The starting design was a 65-residue minibinder, with one short strand and three helices, directed against an ArsC family transcriptional regulator from Leptospiraceae.

Target sequence: MNLQIFGRKNCSDSKKAEMFFKERRIPFQLINLAEKPMSKGELQSVLRTVTADELVDTESKVYKEKQLAYLQFDKIDYLIQYPGLMKSPVVRDRNRSTVGYKPEVWKQWIAEEKK

Starting design: QERFSFFSNPREDARYYRSYFSLEEVREMRRYFEQDEDYSEEERERLRYFYDLLERETREYYYNQ

Here is the predicted structure of the unmutated complex.
């Protein structure tokens, strides 16, 4: 496995993801989205398995302040332009990704590596 | 890239994590660990000890809020 967790310090689900993999002694790279936003190439990789709709955080400060609930907008363009719009965690393993706390998916990934 | 060393000091780890989760979230994560068949008995004992500490630390943290 080649795991990255794109997370935030004040996000419970990001911390749950860290703990899930630590408990299982699976190494990962932790990327703090507040310090290093997802690059366009990283975003394109994530979008192979999740949708831009899934990535947009409707509870984020950016979403509310820009009143995005009332606008049509290019979600990919806005996720690049406003990194605070992105949900956390995003967990990526090579060409597969999840958004949010998805322990059943991660269990399945781990089981597939043990075949 | 942050270094991770789970179980090197479980009391410090439990104190670090106690403010991040509700008690319900801690119990949910504990259930996921307990249902996972891939742990050795030694690993299970260490995780049980950690989760006992974490539940206590989390409960005390919110009692004092």
């Amino acid at each position: 496995m080649n795991l990255q967790i794109f997370g935030r310090k004040n996000c419970s689900d990001s911390k749950k993801a860290e703990m899930f993999f630590k408990e299982r002694r699976i190494p990962f790279q932790l990327i703090n989205l507040a310090e290093k936003p997802m690059s366009k190439g990283e975003l394109q990789s994530v979008l192979r398995t999740v949708t831009a709709d899934e990535l947009v955080d409707t509870e984020s400060k950016v979403y509310k302040e820009k009143q995005l609930a009332y606008l049509q907008f290019d979600k990919i363009d806005y996720l690049i332009q406003y990194p605070g719009l992105m949900k956390s965690p995003v967990v990526r393993d090579r060409n597969r990704s999840t958004v949010g706390y998805k322990p059943e998916v991660w269990k399945q990934w781990i089981a597939e590596e043990k075949k | 890239q942050e270094r991770f060393s789970f179980f090197s000091n479980p009391r410090e780890d439990a104190r670090y994590y106690r403010s991040y989760f509700s008690l319900e979230e801690v119990r949910e994560m504990r259930r996921y660990f307990e249902q996972d068949e891939d742990y050795s008995e030694e690993e299970r004992e260490r995780l049980r000890y950690f989760y006992d500490l974490l539940e206590r630390e989390t409960r005390e943290y919110y009692y004092n809020q």

The binder's strand lay beside target F28 and L30, while its helices and loops covered the target helix bearing K15, K16, M19 and E23. All structures and binding effects were computed from models of the interface, not measured. Each variant was compared with the template, the best design up to that point. Residues belong to the binder unless marked as the target's.

## Variant 1: F6Y

The F6Y variant was predicted to bind better than the starting design. In the loop after the strand, F6 had rested against target E23, whereas Y6 lay against target R25. The strand also gained backbone hydrogen bonds to target F28 and L30, and Q1 bonded to target Q29, suggesting that the more polar ring allowed better strand pairing. This variant became the template.

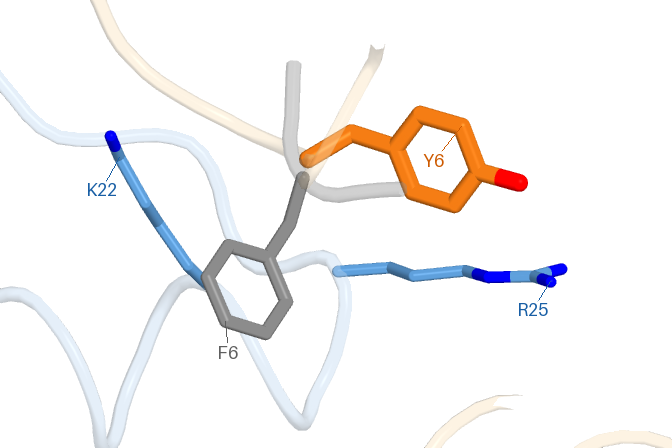
F6Y near target K22 and R25, with the old binder laid onto the new pose, the old side chain in gray, the new in orange and target residues in blue. Only one of the repeated predictions is pictured each time, with dashes for its possible hydrogen bonds; the text goes by what most predictions agree on, which may be fewer bonds.

## Variant 2: R3M

Introducing R3M was expected to leave binding intact. On the strand, R3 had only grazed the target, and methionine settled against target F28 and Q29. The added contact brought no evident benefit, and R3 was kept.

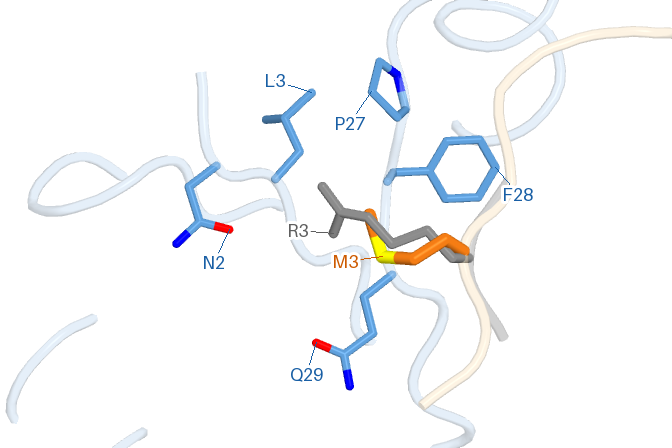
R3M with target P27, F28 and Q29.

## Variant 3: Y20F+M29L

Applied to the template, Y20F+M29L favored binding in the prediction. Loop residue 20 stayed against target K15, residue 29 in helix 2 stayed against target K16 and M19, and Y17 gained contact with target K15. Leucine, less flexible than methionine, may have fitted its nonpolar patch better, although this variant could not separate the two mutations. Both were carried forward.

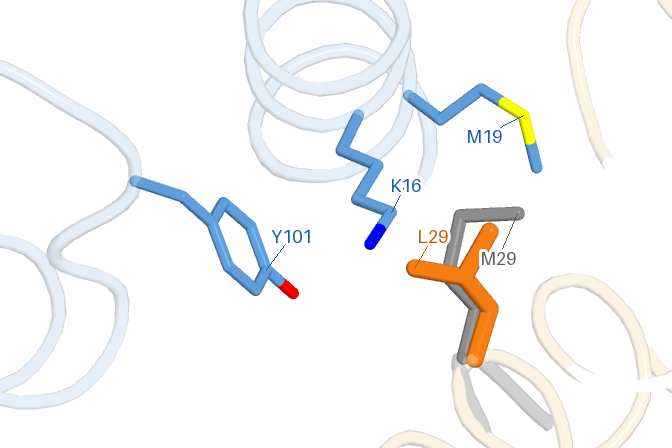
M29L with target K16, M19 and Y101.

## Variant 4: F21Y+E43A

When F21Y+E43A was introduced, predicted binding weakened. Loop residue 21 still touched target K15, K16 and M19 and added hydrogen bonds to the target backbone, but lost contact with target S12. In helix 3, alanine removed the salt bridge from E43 to target R25. Either a crowded hydroxyl or the missing charge pair could have been responsible, and neither mutation was kept.

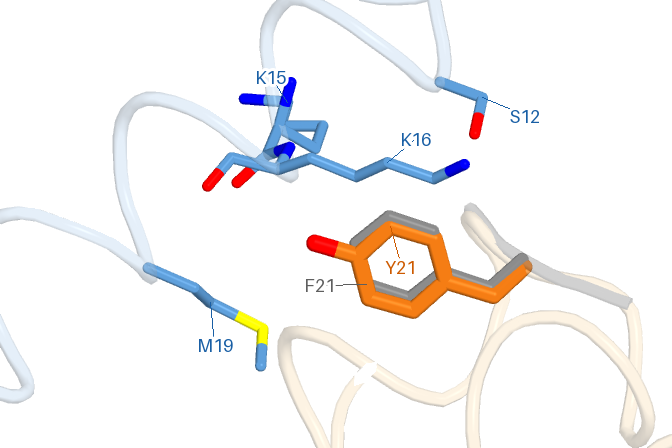
F21Y with target S12, K15, K16 and M19.

## Variant 5: F7L+Y32E

F7L+Y32E was predicted to come out level with the template. Leucine at loop position 7 retained target K22 and E23 but no longer reached target M19. In helix 2, Y32 had contacted target F20, P103, E104 and K107, whereas glutamate hydrogen-bonded to target Y101. The new bond may have offset the lost packing. The template was unchanged.

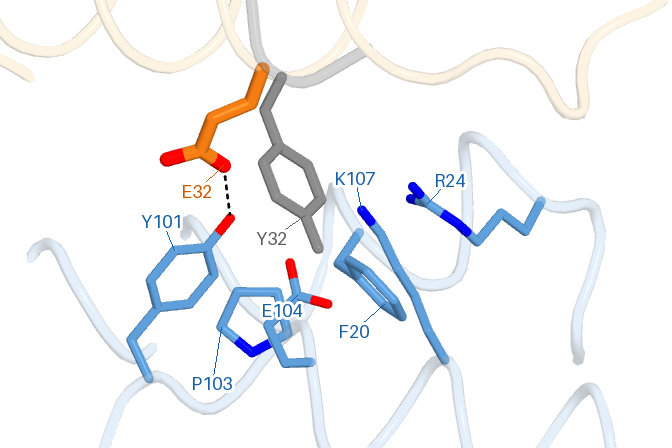
Y32E with target F20, Y101, P103, E104 and K107.

## Variant 6: F4Y

As modelled, the F4Y variant looked like neither a better nor a worse binder. This strand residue remained against target F28 and L30, though it lost contact with target K22 and its backbone hydrogen bond to target F28. Either ring apparently served here, and F4 was retained.

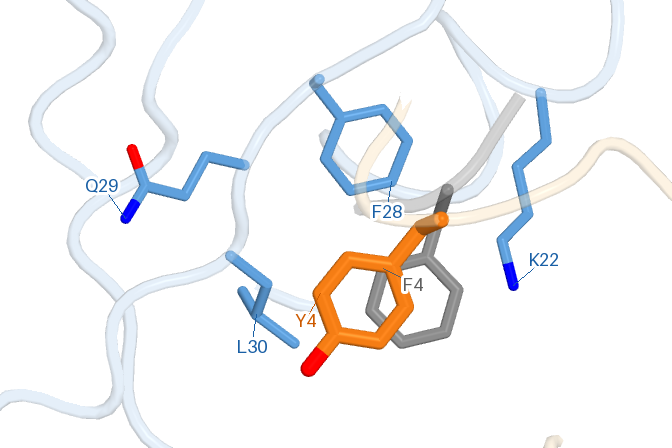
F4Y with target K22, F28, Q29 and L30.

## Variant 7: F20Y

Introducing F20Y left predicted binding about the same. The restored tyrosine lay against target K15, as phenylalanine had, and also reached target K9. This neutral reversal pointed to M29L as the likely source of the gain in variant 3. The template kept F20.

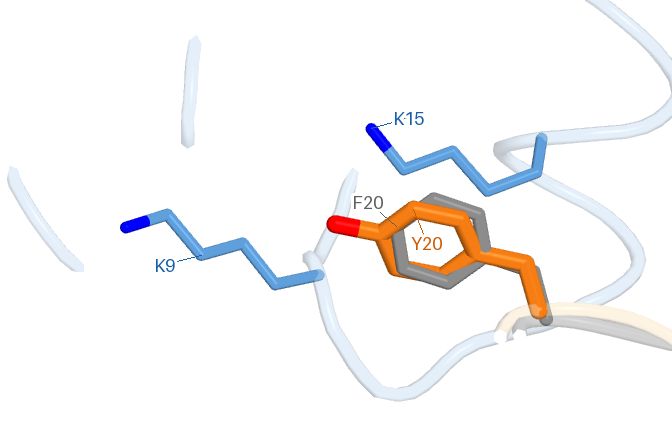
F20Y with target K9 and K15.

## Variant 8: E25W

Applied to the template, E25W was computed to disfavor binding strongly. E25, in helix 2, had formed a hydrogen bond with target S12 and a salt bridge with target K16. Tryptophan still touched that lysine but made neither bond, suggesting that bulk could not replace a well-placed negative charge. It was discarded.

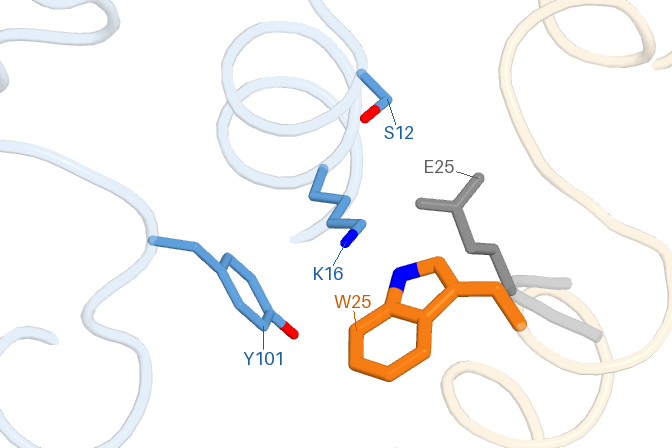
E25W with target S12, K16 and Y101.

## Variant 9: P10L

When P10L was introduced, modelled binding improved. Neither residue at this helix 1 position made lasting contact with the target, so the contacts did not explain the gain. Replacing proline may have acted indirectly through the binder's backbone shape. P10L joined the template.

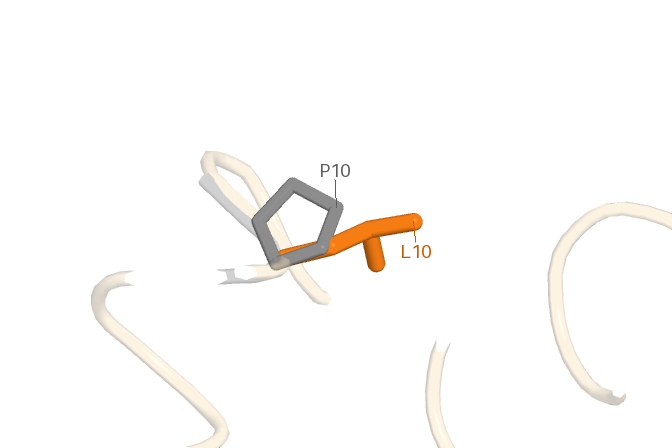
P10L, with no target residue near enough to be drawn.

## Variant 10: F20Y

Tried again with L10 present, F20Y was predicted to finish level with the template. Tyrosine once more added target K9 to the existing contact with target K15, so the hydroxyl appeared dispensable in both backgrounds. F20 stayed.

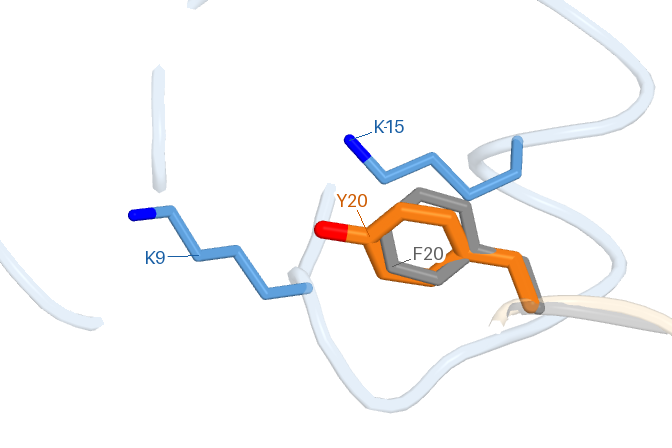
F20Y beside target K9 and K15.

## Variant 11: F21D+L54W

The F21D+L54W variant looked like a far worse binder in the prediction. F21 had nestled among target S12, K15, K16 and M19, whereas aspartate only brushed target K15. The E25 salt bridge and the Y16 hydrogen bond to target K15 also disappeared. Residue 54 in helix 3 still touched target M19, making the lost ring the likelier cause, although the bulkier tryptophan could have contributed. Both mutations were dropped.

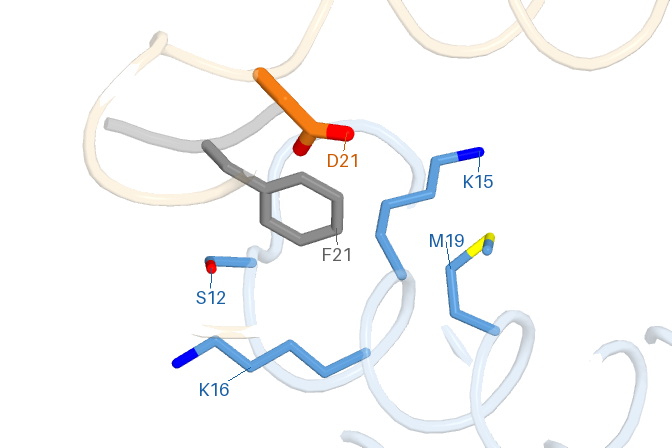
F21D with target S12, K15, K16 and M19.

## Variant 12: F20V

Introducing F20V was expected to lower binding. Valine still met target K15, but Y17 lost its contact with that lysine and its hydrogen bond to target E18, and S5 lost a backbone bond to target I26. New Y6 contacts with target K22 and E23 evidently did not compensate. Since phenylalanine and tyrosine performed alike, a ring here may have supported the neighboring packing. F20 was kept.

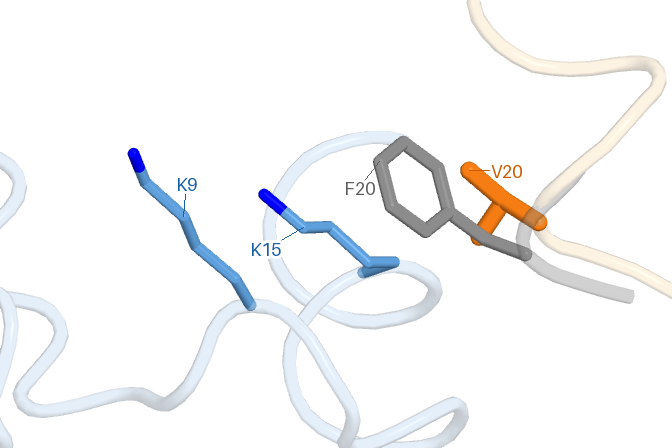
F20V with target K9 and K15.

## Variant 13: L29Y

Applied to the template, L29Y disfavored binding in the model. Tyrosine kept contact with target K16 but lost target M19, and nearby E25 lost its bonds to target S12 and K16, although Y39 gained a hydrogen bond to target E23. The ring was probably too large for a site that accepted leucine and methionine. L29 remained.

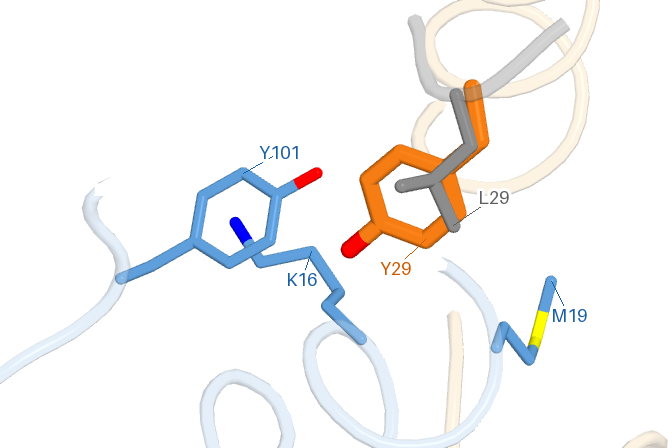
L29Y with target K16, M19 and Y101.

## Variant 14: E25D+L47D

When E25D+L47D was introduced, computed binding weakened sharply. The shorter D25 preserved the salt bridge to target K16 but lost the hydrogen bond to target S12. In helix 3, L47 had lain against target E23, whereas aspartate paired with target R25 instead. Reduced reach at position 25, repulsion between D47 and target E23, or both could have accounted for the drop. Neither mutation was adopted.

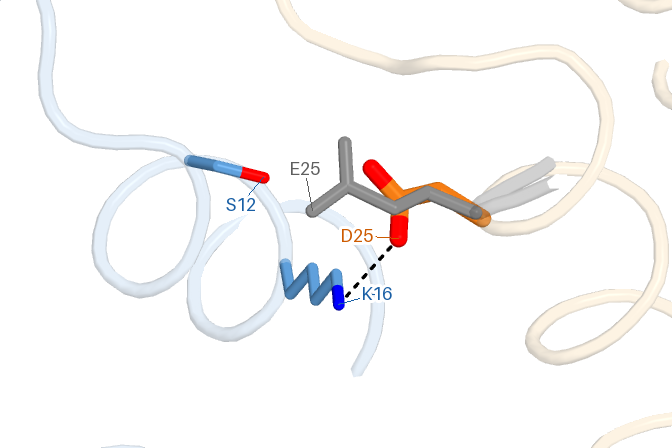
E25D with target S12 and K16.

## Variant 15: F21T+E25N

F21T+E25N was predicted to fall behind the template. The small threonine gave up nearly all of the F21 packing, and neutral asparagine only skimmed target S12 and K16, the former partners of E25. Y51 also lost its packing against target M19 and E23. The share of each mutation was unresolved, and the template stood.

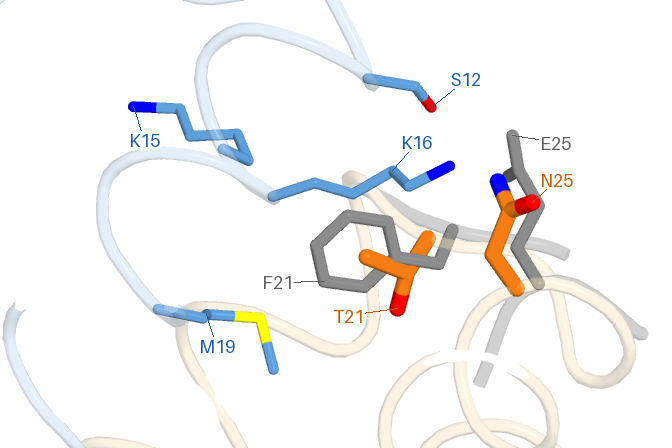
F21T+E25N with target S12, K15, K16 and M19.

## Variant 16: L47K

The L47K variant was modelled as a much poorer binder. Lysine touched target E23, as leucine had, but formed no salt bridge. Although Y6 gained a hydrogen bond to target R25, L29 lost target M19 and S5 lost its backbone bond to target I26. The result suggested a preference for a nonpolar side chain here, consistent with variant 14. L47 was retained.

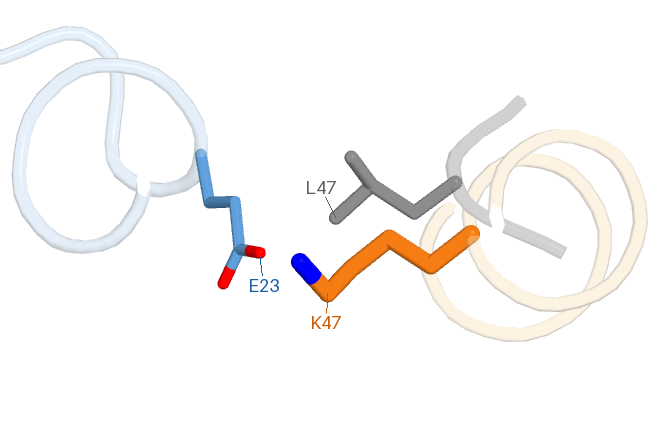
L47K with target E23.

## Variant 17: Y6Q+Y17V

Introducing Y6Q+Y17V was expected to lower binding greatly. Glutamine gave up the Y6 contact with target R25. In helix 1, Y17 had spanned target K15, E18 and M19 and hydrogen-bonded to target E18 and K22, whereas valine scarcely reached target M19. S5 and Y16 also lost hydrogen bonds to the target. Either missing ring could have mattered, and neither mutation was kept.

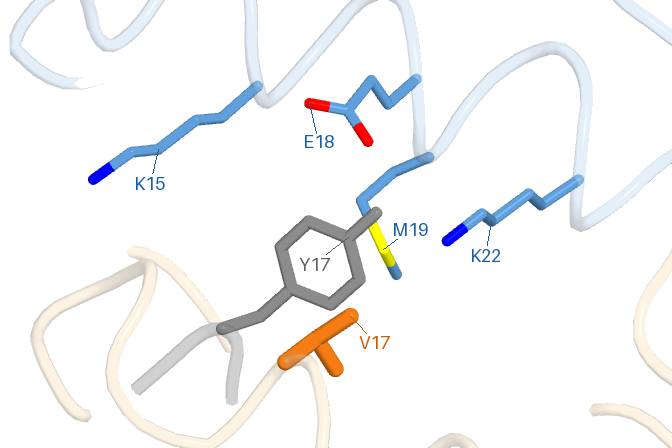
Y17V with target K15, E18, M19 and K22.

## Final design and target preferences

The best design was variant 9, carrying F6Y+P10L+Y20F+M29L. It was predicted to bind far better than the starting design, with a confidently modelled interface.

Final sequence: QERFSYFSNLREDARYYRSFFSLEEVRELRRYFEQDEDYSEEERERLRYFYDLLERETREYYYNQ

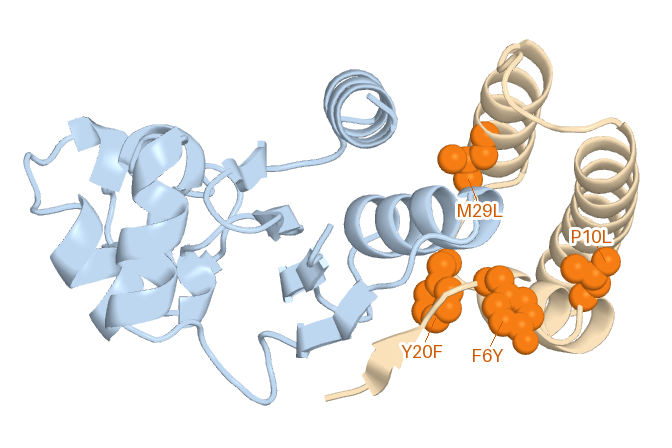
The final complex, with the target in pale blue, the binder in pale orange and side chains that differ from the start as orange spheres.

The predictions favored a nonpolar and aromatic cluster around target M19 and the hydrocarbon stems of target K15 and K16. Single mutations supported an aromatic ring at position 20 and leucine at 29, while the evidence for F21 and Y17 came only from paired mutations. Beside this cluster, the models preferred glutamate at 25, reaching both target S12 and K16, and leucine at 47 against target E23. Tyrosine at 6 lay against target R25 and accompanied backbone pairing with the target strand. Leucine at 10 helped without steady contact, and positions 3, 4, 7 and 32 tolerated the changes tried.

The predictions argued against bulky rings at 25 and 29, valine at 20 and a charge at 47, and less directly against small side chains at 17 and 21. Despite its many charges, this target surface appeared best matched by close-fitting nonpolar side chains bordered by a few well-placed polar bonds.